Substitutions in a minibinder against Cmr5

The target is the CRISPR type III-B/RAMP module-associated protein Cmr5, from an unclassified Porphyromonas.

Target sequence: MSKEKQAELISLAIEAIQAVGIAGGDGRVQKVHEGYINALGPAIIQSGLLPTLIFYNKGGDQEESNAEGDLSLWLKALLYMHQPEGRNKIRQKKGHECIAELLDRRSGTLKDLSQEGPIKRLRGEVLQYVVALKLALRTFEIDDPKKKGGKV

Starting binder, 92 residues: SEHQKRILRLLFNFVKFTSKPIEESIARGQTEEDLEKNQKLVRLQGLVVQEYAGILEALAKDPNMDPKEYDDFLKTYKEDVAFVEEMEKILN

Predicted complex (target, then binder):
Amino acid sequence: MSKEKQAELISLAIEAIQAVGIAGGDGRVQKVHEGYINALGPAIIQSGLLPTLIFYNKGGDQEESNAEGDLSLWLKALLYMHQPEGRNKIRQKKGHECIAELLDRRSGTLKDLSQEGPIKRLRGEVLQYVVALKLALRTFEIDDPKKKGGKV
Amino acid sequence: SEHQKRILRLLFNFVKFTSKPIEESIARGQTEEDLEKNQKLVRLQGLVVQEYAGILEALAKDPNMDPKEYDDFLKTYKEDVAFVEEMEKILN
Repeated sequence: MSKEKQAELISLAIEAIQAVGIAGGDGRVQKVHEGYINALGPAIIQSGLLPTLIFYNKGGDQEESNAEGDLSLWLKALLYMHQPEGRNKIRQKKGHECIAELLDRRSGTLKDLSQEGPIKRLRGEVLQYVVALKLALRTFEIDDPKKKGGKV
Repeated sequence: SEHQKRILRLLFNFVKFTSKPIEESIARGQTEEDLEKNQKLVRLQGLVVQEYAGILEALAKDPNMDPKEYDDFLKTYKEDVAFVEEMEKILN
């Protein structure tokens, strides 16, 4: 991947983190999100793409997700990065809708039905988004709920 | 393994959770937008069921797997396959 392509992905990831509400209105990110994004890549590798996406859907289909700390915000961030369609309404999507749209192959080049091709390609793309999101998250201030030194 | 069984239960619950809204949507008369959303969701359920089958194949080879527990998982799998197949007929 070229340096320009990587920079574009990181810039898009910064937008995604803001758009989906992982970063609050004050530009701060809850500490739990470091754990969530750091675990996402290894979980995909160890448990597979689809089980991981479904695990990250915890709480994602509730009527009113109240949580800047919700795991499912990362599903929205992945979809935001994956396609421009619906970015302006990303917060309104249910978690299962995000998964379904990530896996929607209607507009893709899936005519070559290799047994691993389409899923392996998506897995690779998602892992690239995860790396960009990890790097982008470092540009935000992390709000530590312990608050041991957070007020000073 | 206990990790694989947790994954199976997660996948089963996802299919169960997403099936009820599909059935209710059909029963109340789908709009064109509802139909498209339901078609995408059933395709996703199909992929989840394929993942489920792969894990069951691995568990079938596990010498420590309880046969009764395996049979319960297999029953759930067969029910989910039947649901996806029926929905594919109805929605297409």

All structures and binding effects described here are predicted by computation, and none is measured experimentally.

1. P21K, in the binder's first helix, is predicted to strengthen binding greatly over the starting design. Neither the proline nor the lysine makes a consistent target contact, but other binder residues gain packing: F14 against target I99, F17 against target H96, and L44 against target L103. Proline lacks the backbone NH that a helix uses for hydrogen bonding, so replacing it plausibly lets the helix settle better against the target. This variant becomes the current lead.

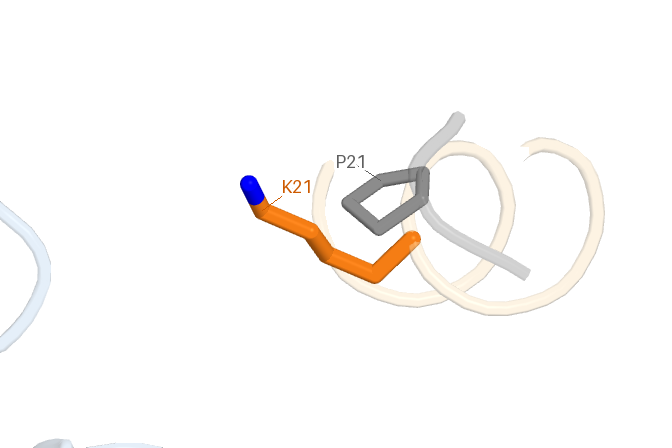
The binder's P21K site, with the old side chain in gray and the new one in orange; target residues, blue in close-ups, are too distant to be drawn here. Here and below, any dashes link polar atoms that lie close in one sampled model; some don't hold up in repeat predictions, and the text doesn't count them.

2. I7T, also in the first helix, is predicted to be neutral. Threonine rests against target P51 as isoleucine does, and binder L11 picks up a contact with target I54. Both side chains are beta-branched, which may explain why the smaller, more polar one can stand in. The current lead keeps I7.

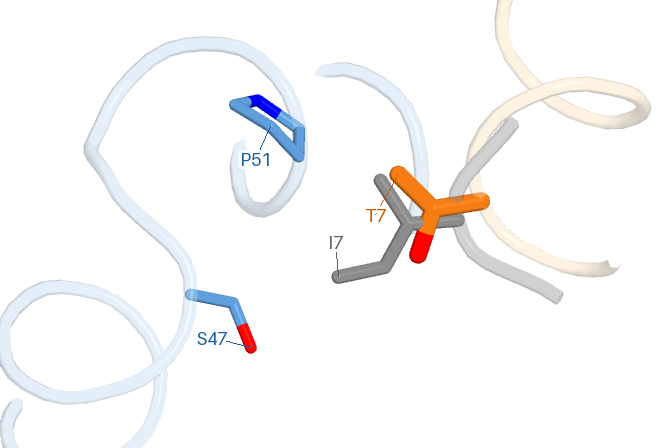
Binder substitution I7T with target S47 and P51.

3. With Q50W, in the binder's second helix, predicted affinity is essentially unchanged. Neither glutamine nor tryptophan holds a steady contact with the target in this comparison, so the large ring adds no packing of its own. Binder V84 does gain a contact with target L110, to no evident benefit, and the substitution is not kept.

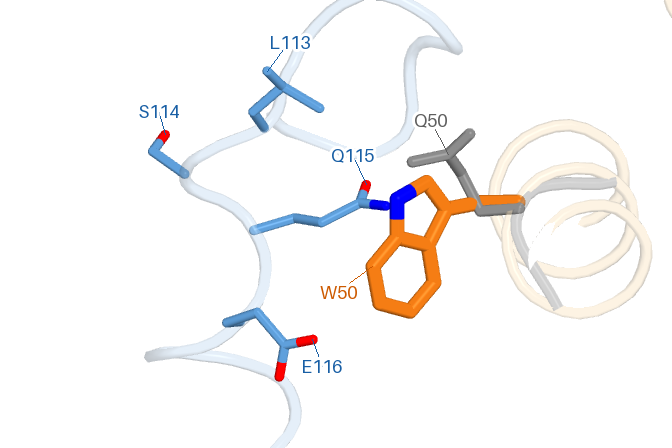
Binder substitution Q50W with target L113, S114, Q115 and E116.

4. L41Y, in the second helix, is predicted to be strongly deleterious. In the current lead, the leucine lies against target H96. The tyrosine variant cannot be placed on the target with confidence, so its contacts are unknown. One possibility is that a longer, rigid ring does not fit the space that leucine occupies. L41 stays.

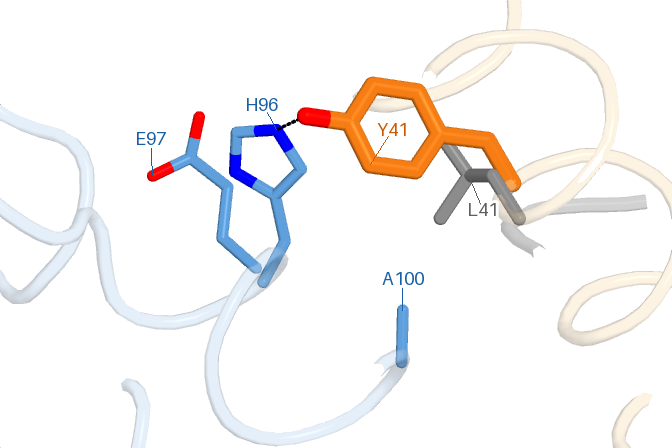
Binder substitution L41Y with target H96, E97 and A100.

5. This step combines F17K and E23K in the first helix, T31N in a loop and V48I in the second helix, and predicted affinity increases. Binder I48 keeps the valine's contacts with target L50 and I54, with an extra carbon that may fill this hydrophobic patch more fully. K17 gives up the phenylalanine's packing against target D61 and H96, while binder K21 now reaches that histidine. Positions 23 and 31 have no consistent target contact before or after.

Better filling at position 48 is an appealing explanation, but no substitution is tested alone, so the gain belongs to the set. All four join P21K in the current lead.

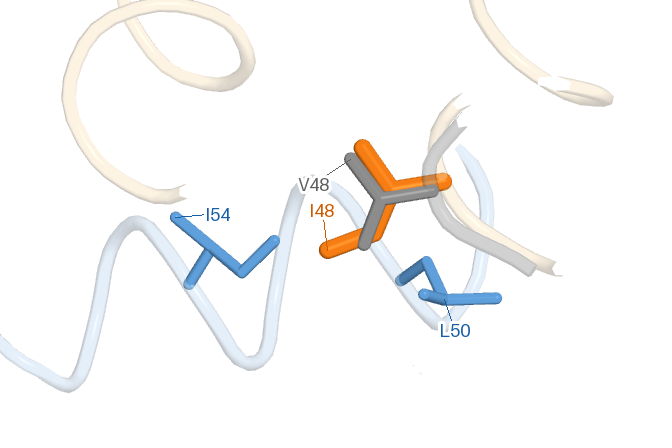
Binder substitution V48I with target L50 and I54.

6. L47M, in the second helix, leaves predicted binding about where it is. The leucine sits against a hydrophobic cluster formed by target L103, L113 and I119. Methionine retains all of these and also reaches target R105. A flexible nonpolar side chain of similar size appears to serve equally well, and the current lead retains L47.

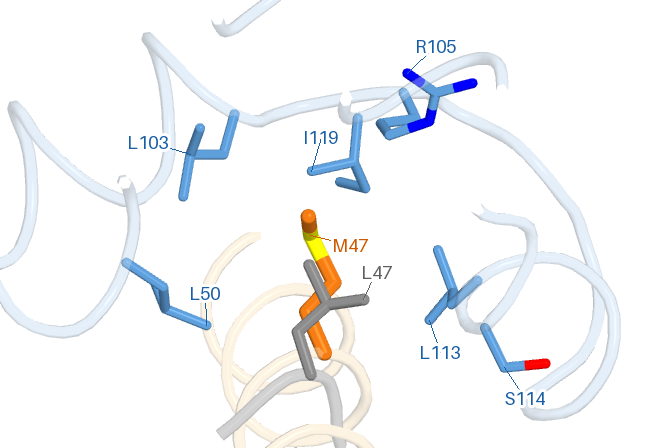
Binder substitution L47M with target L50, L103, R105, L113, S114 and I119.

7. A variant with K40H, L47Q and E51L in the second helix and E88N in the third is expected to be a much weaker binder. In the current lead, K40 forms a salt bridge with target D104, L47 covers the hydrophobic cluster, E51 lies against target P51, and E88 meets target L110. No reliable bound arrangement emerges for the variant. A mostly uncharged histidine would be a poor partner for aspartate, and glutamine would bring a polar amide to a nonpolar surface, but these possible costs cannot be separated. None of the four is kept.

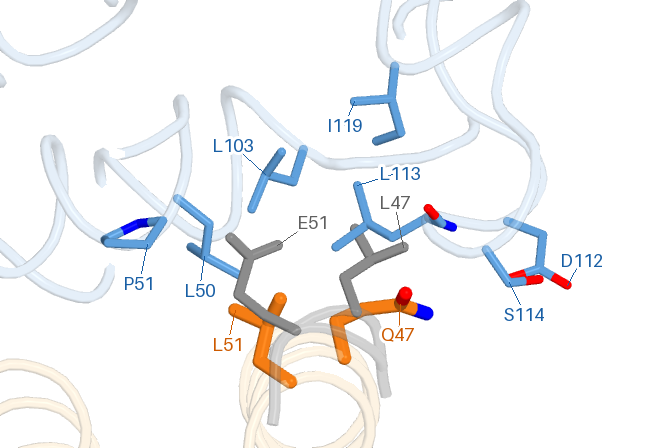
Binder substitutions L47Q and E51L with nearby target residues, including P51, L103, L113 and I119.

8. Predicted affinity decreases with L47G alone. The packing against target L103, L113 and I119 disappears, and glycine only grazes target L50. Since methionine is tolerated here, the likely lesson is that this position needs nonpolar bulk. Glycine may also destabilize the second helix. The current lead is unchanged.

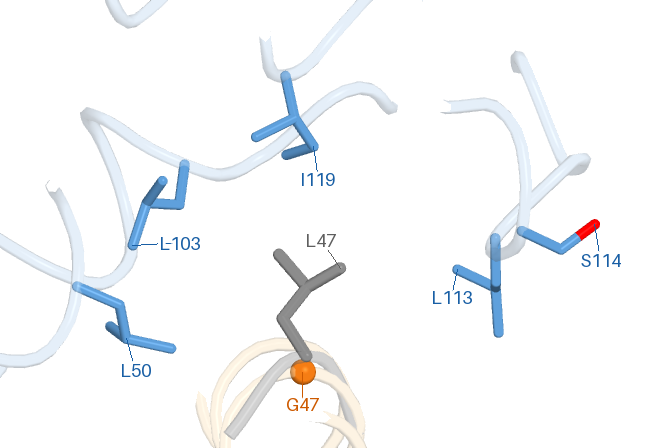
Binder substitution L47G with target L50, L103, L113, S114 and I119.

9. E88Q, in the third helix, is predicted to have no appreciable effect. Glutamate packs against target L110, whereas its uncharged counterpart makes no lasting contact. Neither that contact nor the negative charge seems to contribute much. The current lead keeps E88.

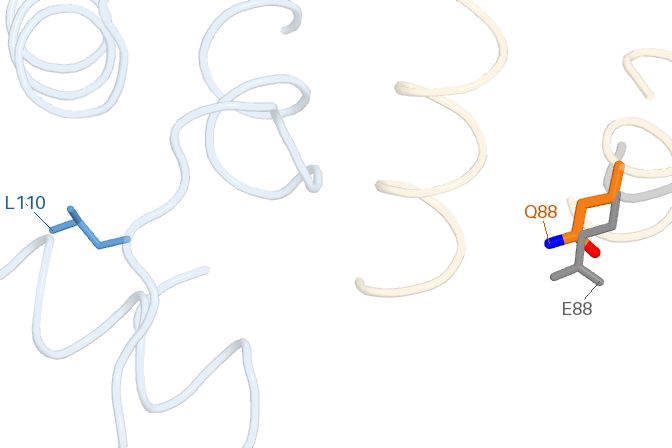
Binder substitution E88Q with target L110.

10. L10W in the first helix, together with L44I, I48K and E51R in the second, is predicted to weaken binding sharply. The original residues all face nonpolar side chains: L10 meets target I54 and F55, L44 meets target I99, A100 and L103, I48 meets target L50 and I54, and E51 meets target P51. The variant's placement is too uncertain to assign new contacts. Burying a lysine at position 48 would probably be costly, and tryptophan could crowd position 10, though neither is isolated as the cause. The set is discarded.

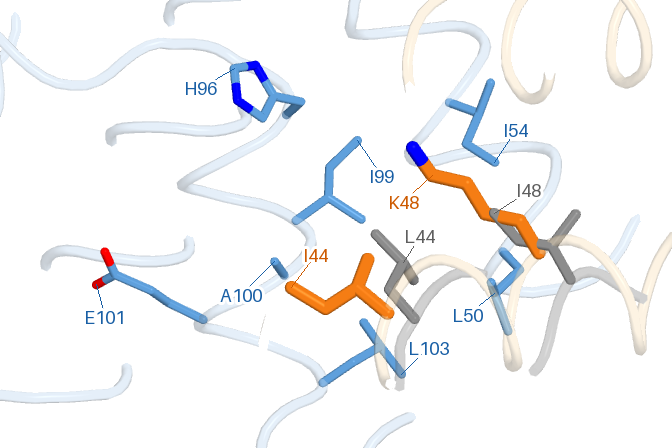
Binder substitutions L44I and I48K, overlaid on the earlier design's pose, with target residues including L50, I54, I99, A100 and L103.

11. Combining F14W in the first helix with L41T, L47E and Q50H in the second gives a large decrease in predicted affinity. In the current lead, F14 spans target I54, H96 and I99, and L41 touches the same histidine. Q50, which has no steady partner in step 3, packs against and hydrogen bonds to target S114 in this lead.

The variant has no dependable bound model. A carboxylate at position 47 looks poorly suited to target L103, L113 and I119, and the size changes at positions 14 and 41 could upset the fit around target H96. These substitutions are not carried forward.

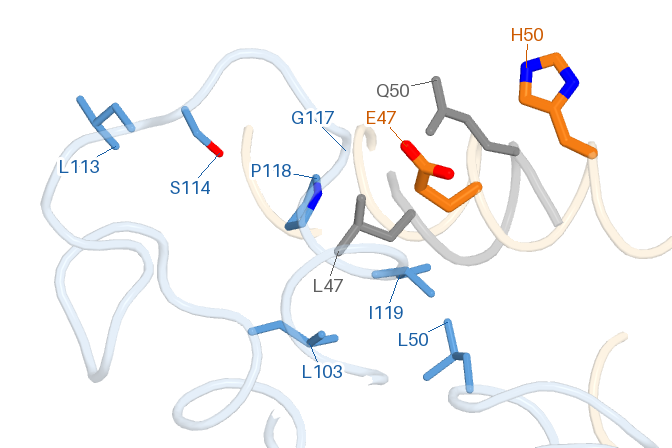
Binder substitutions L47E and Q50H with target residues including L103, L113, S114 and I119.

12. L10A in the first helix, with V42A, L47V and E51K in the second, is predicted to be highly deleterious. Binder A10 still touches target F55 but loses I54, and V47 keeps target L113 but loses L103 and I119. The other two sites change little in their contacts: A42 brushes target L110 as valine does, and K51 remains against target P51. Shortening two leucines plausibly leaves the interface underfilled, although the charge reversal may also matter. The current lead stands.

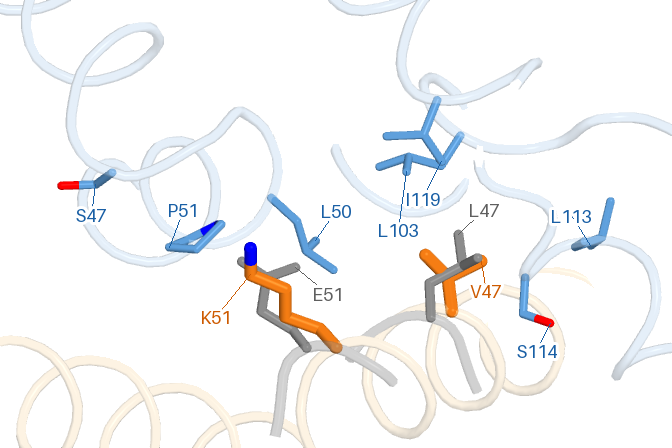
Binder substitutions L47V and E51K with target residues including P51, L103, L113 and I119.

13. N92R, at the binder's C-terminus, is predicted to be neutral. Asparagine only skims target L110, and arginine finds no steady partner. This loop position appears peripheral to the interface, and N92 is retained.

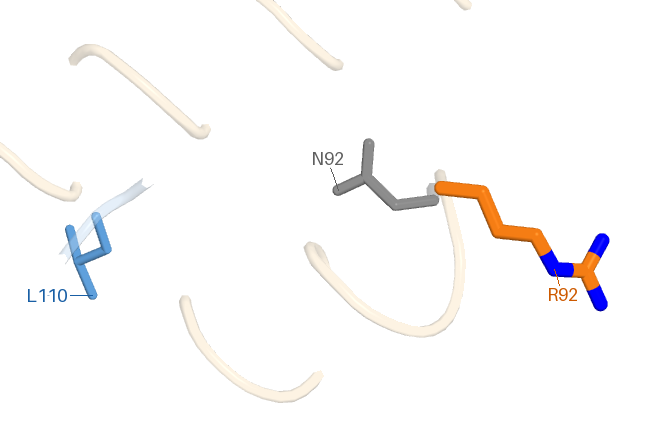
Binder substitution N92R with target L110.

14. L41I, R43D, L44Y and L47H, all in the second helix, are expected to make a far weaker binder. In the current lead, R43 forms a salt bridge with target D104 and packs against target L110 and L113, despite lying near the like-charged target R106. The three leucines cover target H96, I99, A100, L103, L113 and I119 between them.

The variant cannot be positioned reliably. Aspartate would relieve the repulsion from target R106 but oppose target D104, while tyrosine and histidine would put partly polar rings where aliphatic side chains fit. Any of these could contribute, and the set is dropped.

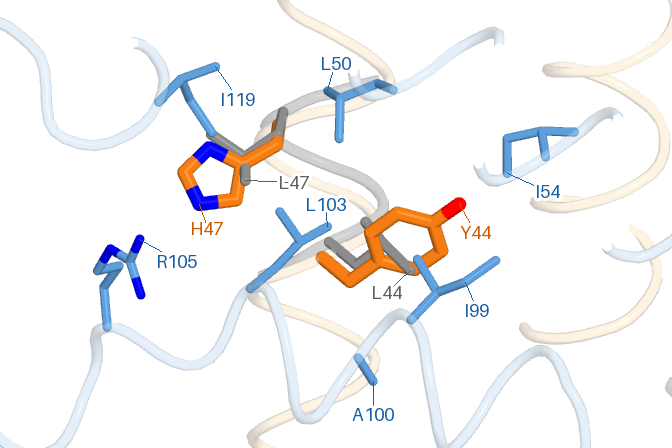
Binder substitutions L44Y and L47H with target residues including I99, A100, L103 and I119.

15. I7R and I26L in the first helix, plus L47I and Q50E in the second, are predicted to weaken binding. Binder R7 keeps the contact with target P51, and it also packs against target S47 and hydrogen bonds to its backbone. However, binder H3 loses its own hydrogen bond to that serine, and binder E51 loses target P51. I47 holds target L103 and I119 but not L113, E50 no longer engages target S114, and position 26 has no steady contact either way. The new hydrogen bond apparently does not offset the losses, and none of these substitutions is kept.

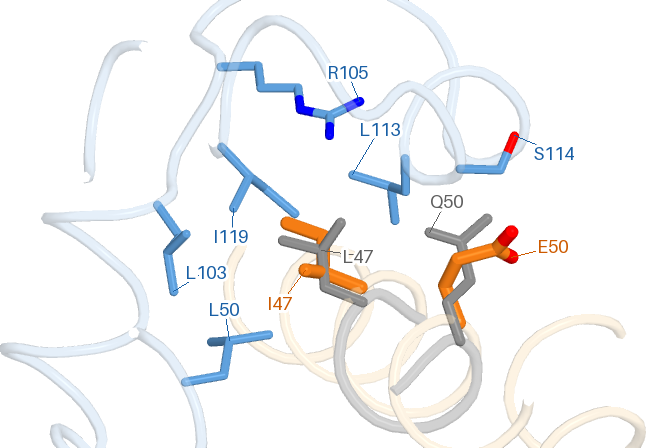
Binder substitutions L47I and Q50E with target residues including L103, L113, S114 and I119.

The best design overall is the lead from step 5, carrying F17K, P21K, E23K, T31N and V48I. It is predicted to bind much more strongly than the starting design, and its interface is modelled with confidence.

Final sequence: SEHQKRILRLLFNFVKKTSKKIKESIARGQNEEDLEKNQKLVRLQGLIVQEYAGILEALAKDPNMDPKEYDDFLKTYKEDVAFVEEMEKILN

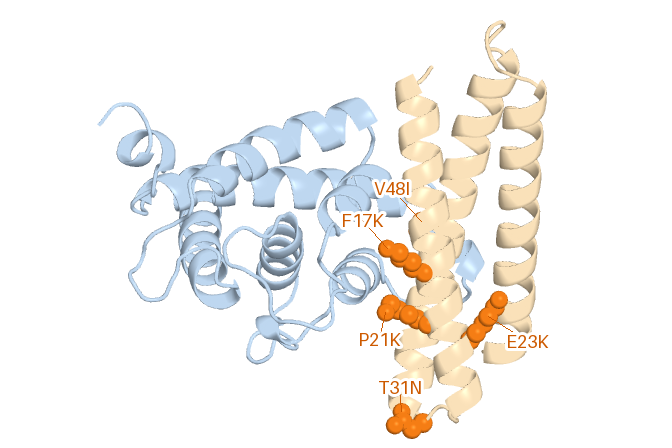
The final complex, with the target in pale blue, the binder in pale orange and the side chains that differ from the start as orange spheres.

For this target, the predictions favor two helices presenting a well-filled hydrophobic face. Binder L10, F14 and I48 cover the patch around target I54, L41 meets target H96, and L44 and L47 cover target I99, A100, L103, L113 and I119. Single substitutions give the clearest guidance: position 47 suits leucine or methionine over glycine, position 41 prefers leucine to tyrosine, and position 21 does much better with lysine than with proline. Support for leucine at 10 and 44, phenylalanine at 14 and isoleucine at 48 is less direct, since it comes from combined substitutions.

Around that core, the favored design pairs binder K40 and R43 with target D104, and binder K37 with target E97. Binder H3 and Q50 hydrogen bond to target S47 and S114, respectively. The individual value of these polar contacts is untested, while binder positions 7, 88 and 92 each tolerate a change. The predictions argue against proline or glycine at the helical sites tested, and against combinations that shrink the core side chains, crowd them with larger rings, or put polar and charged groups against the target's hydrophobic surface.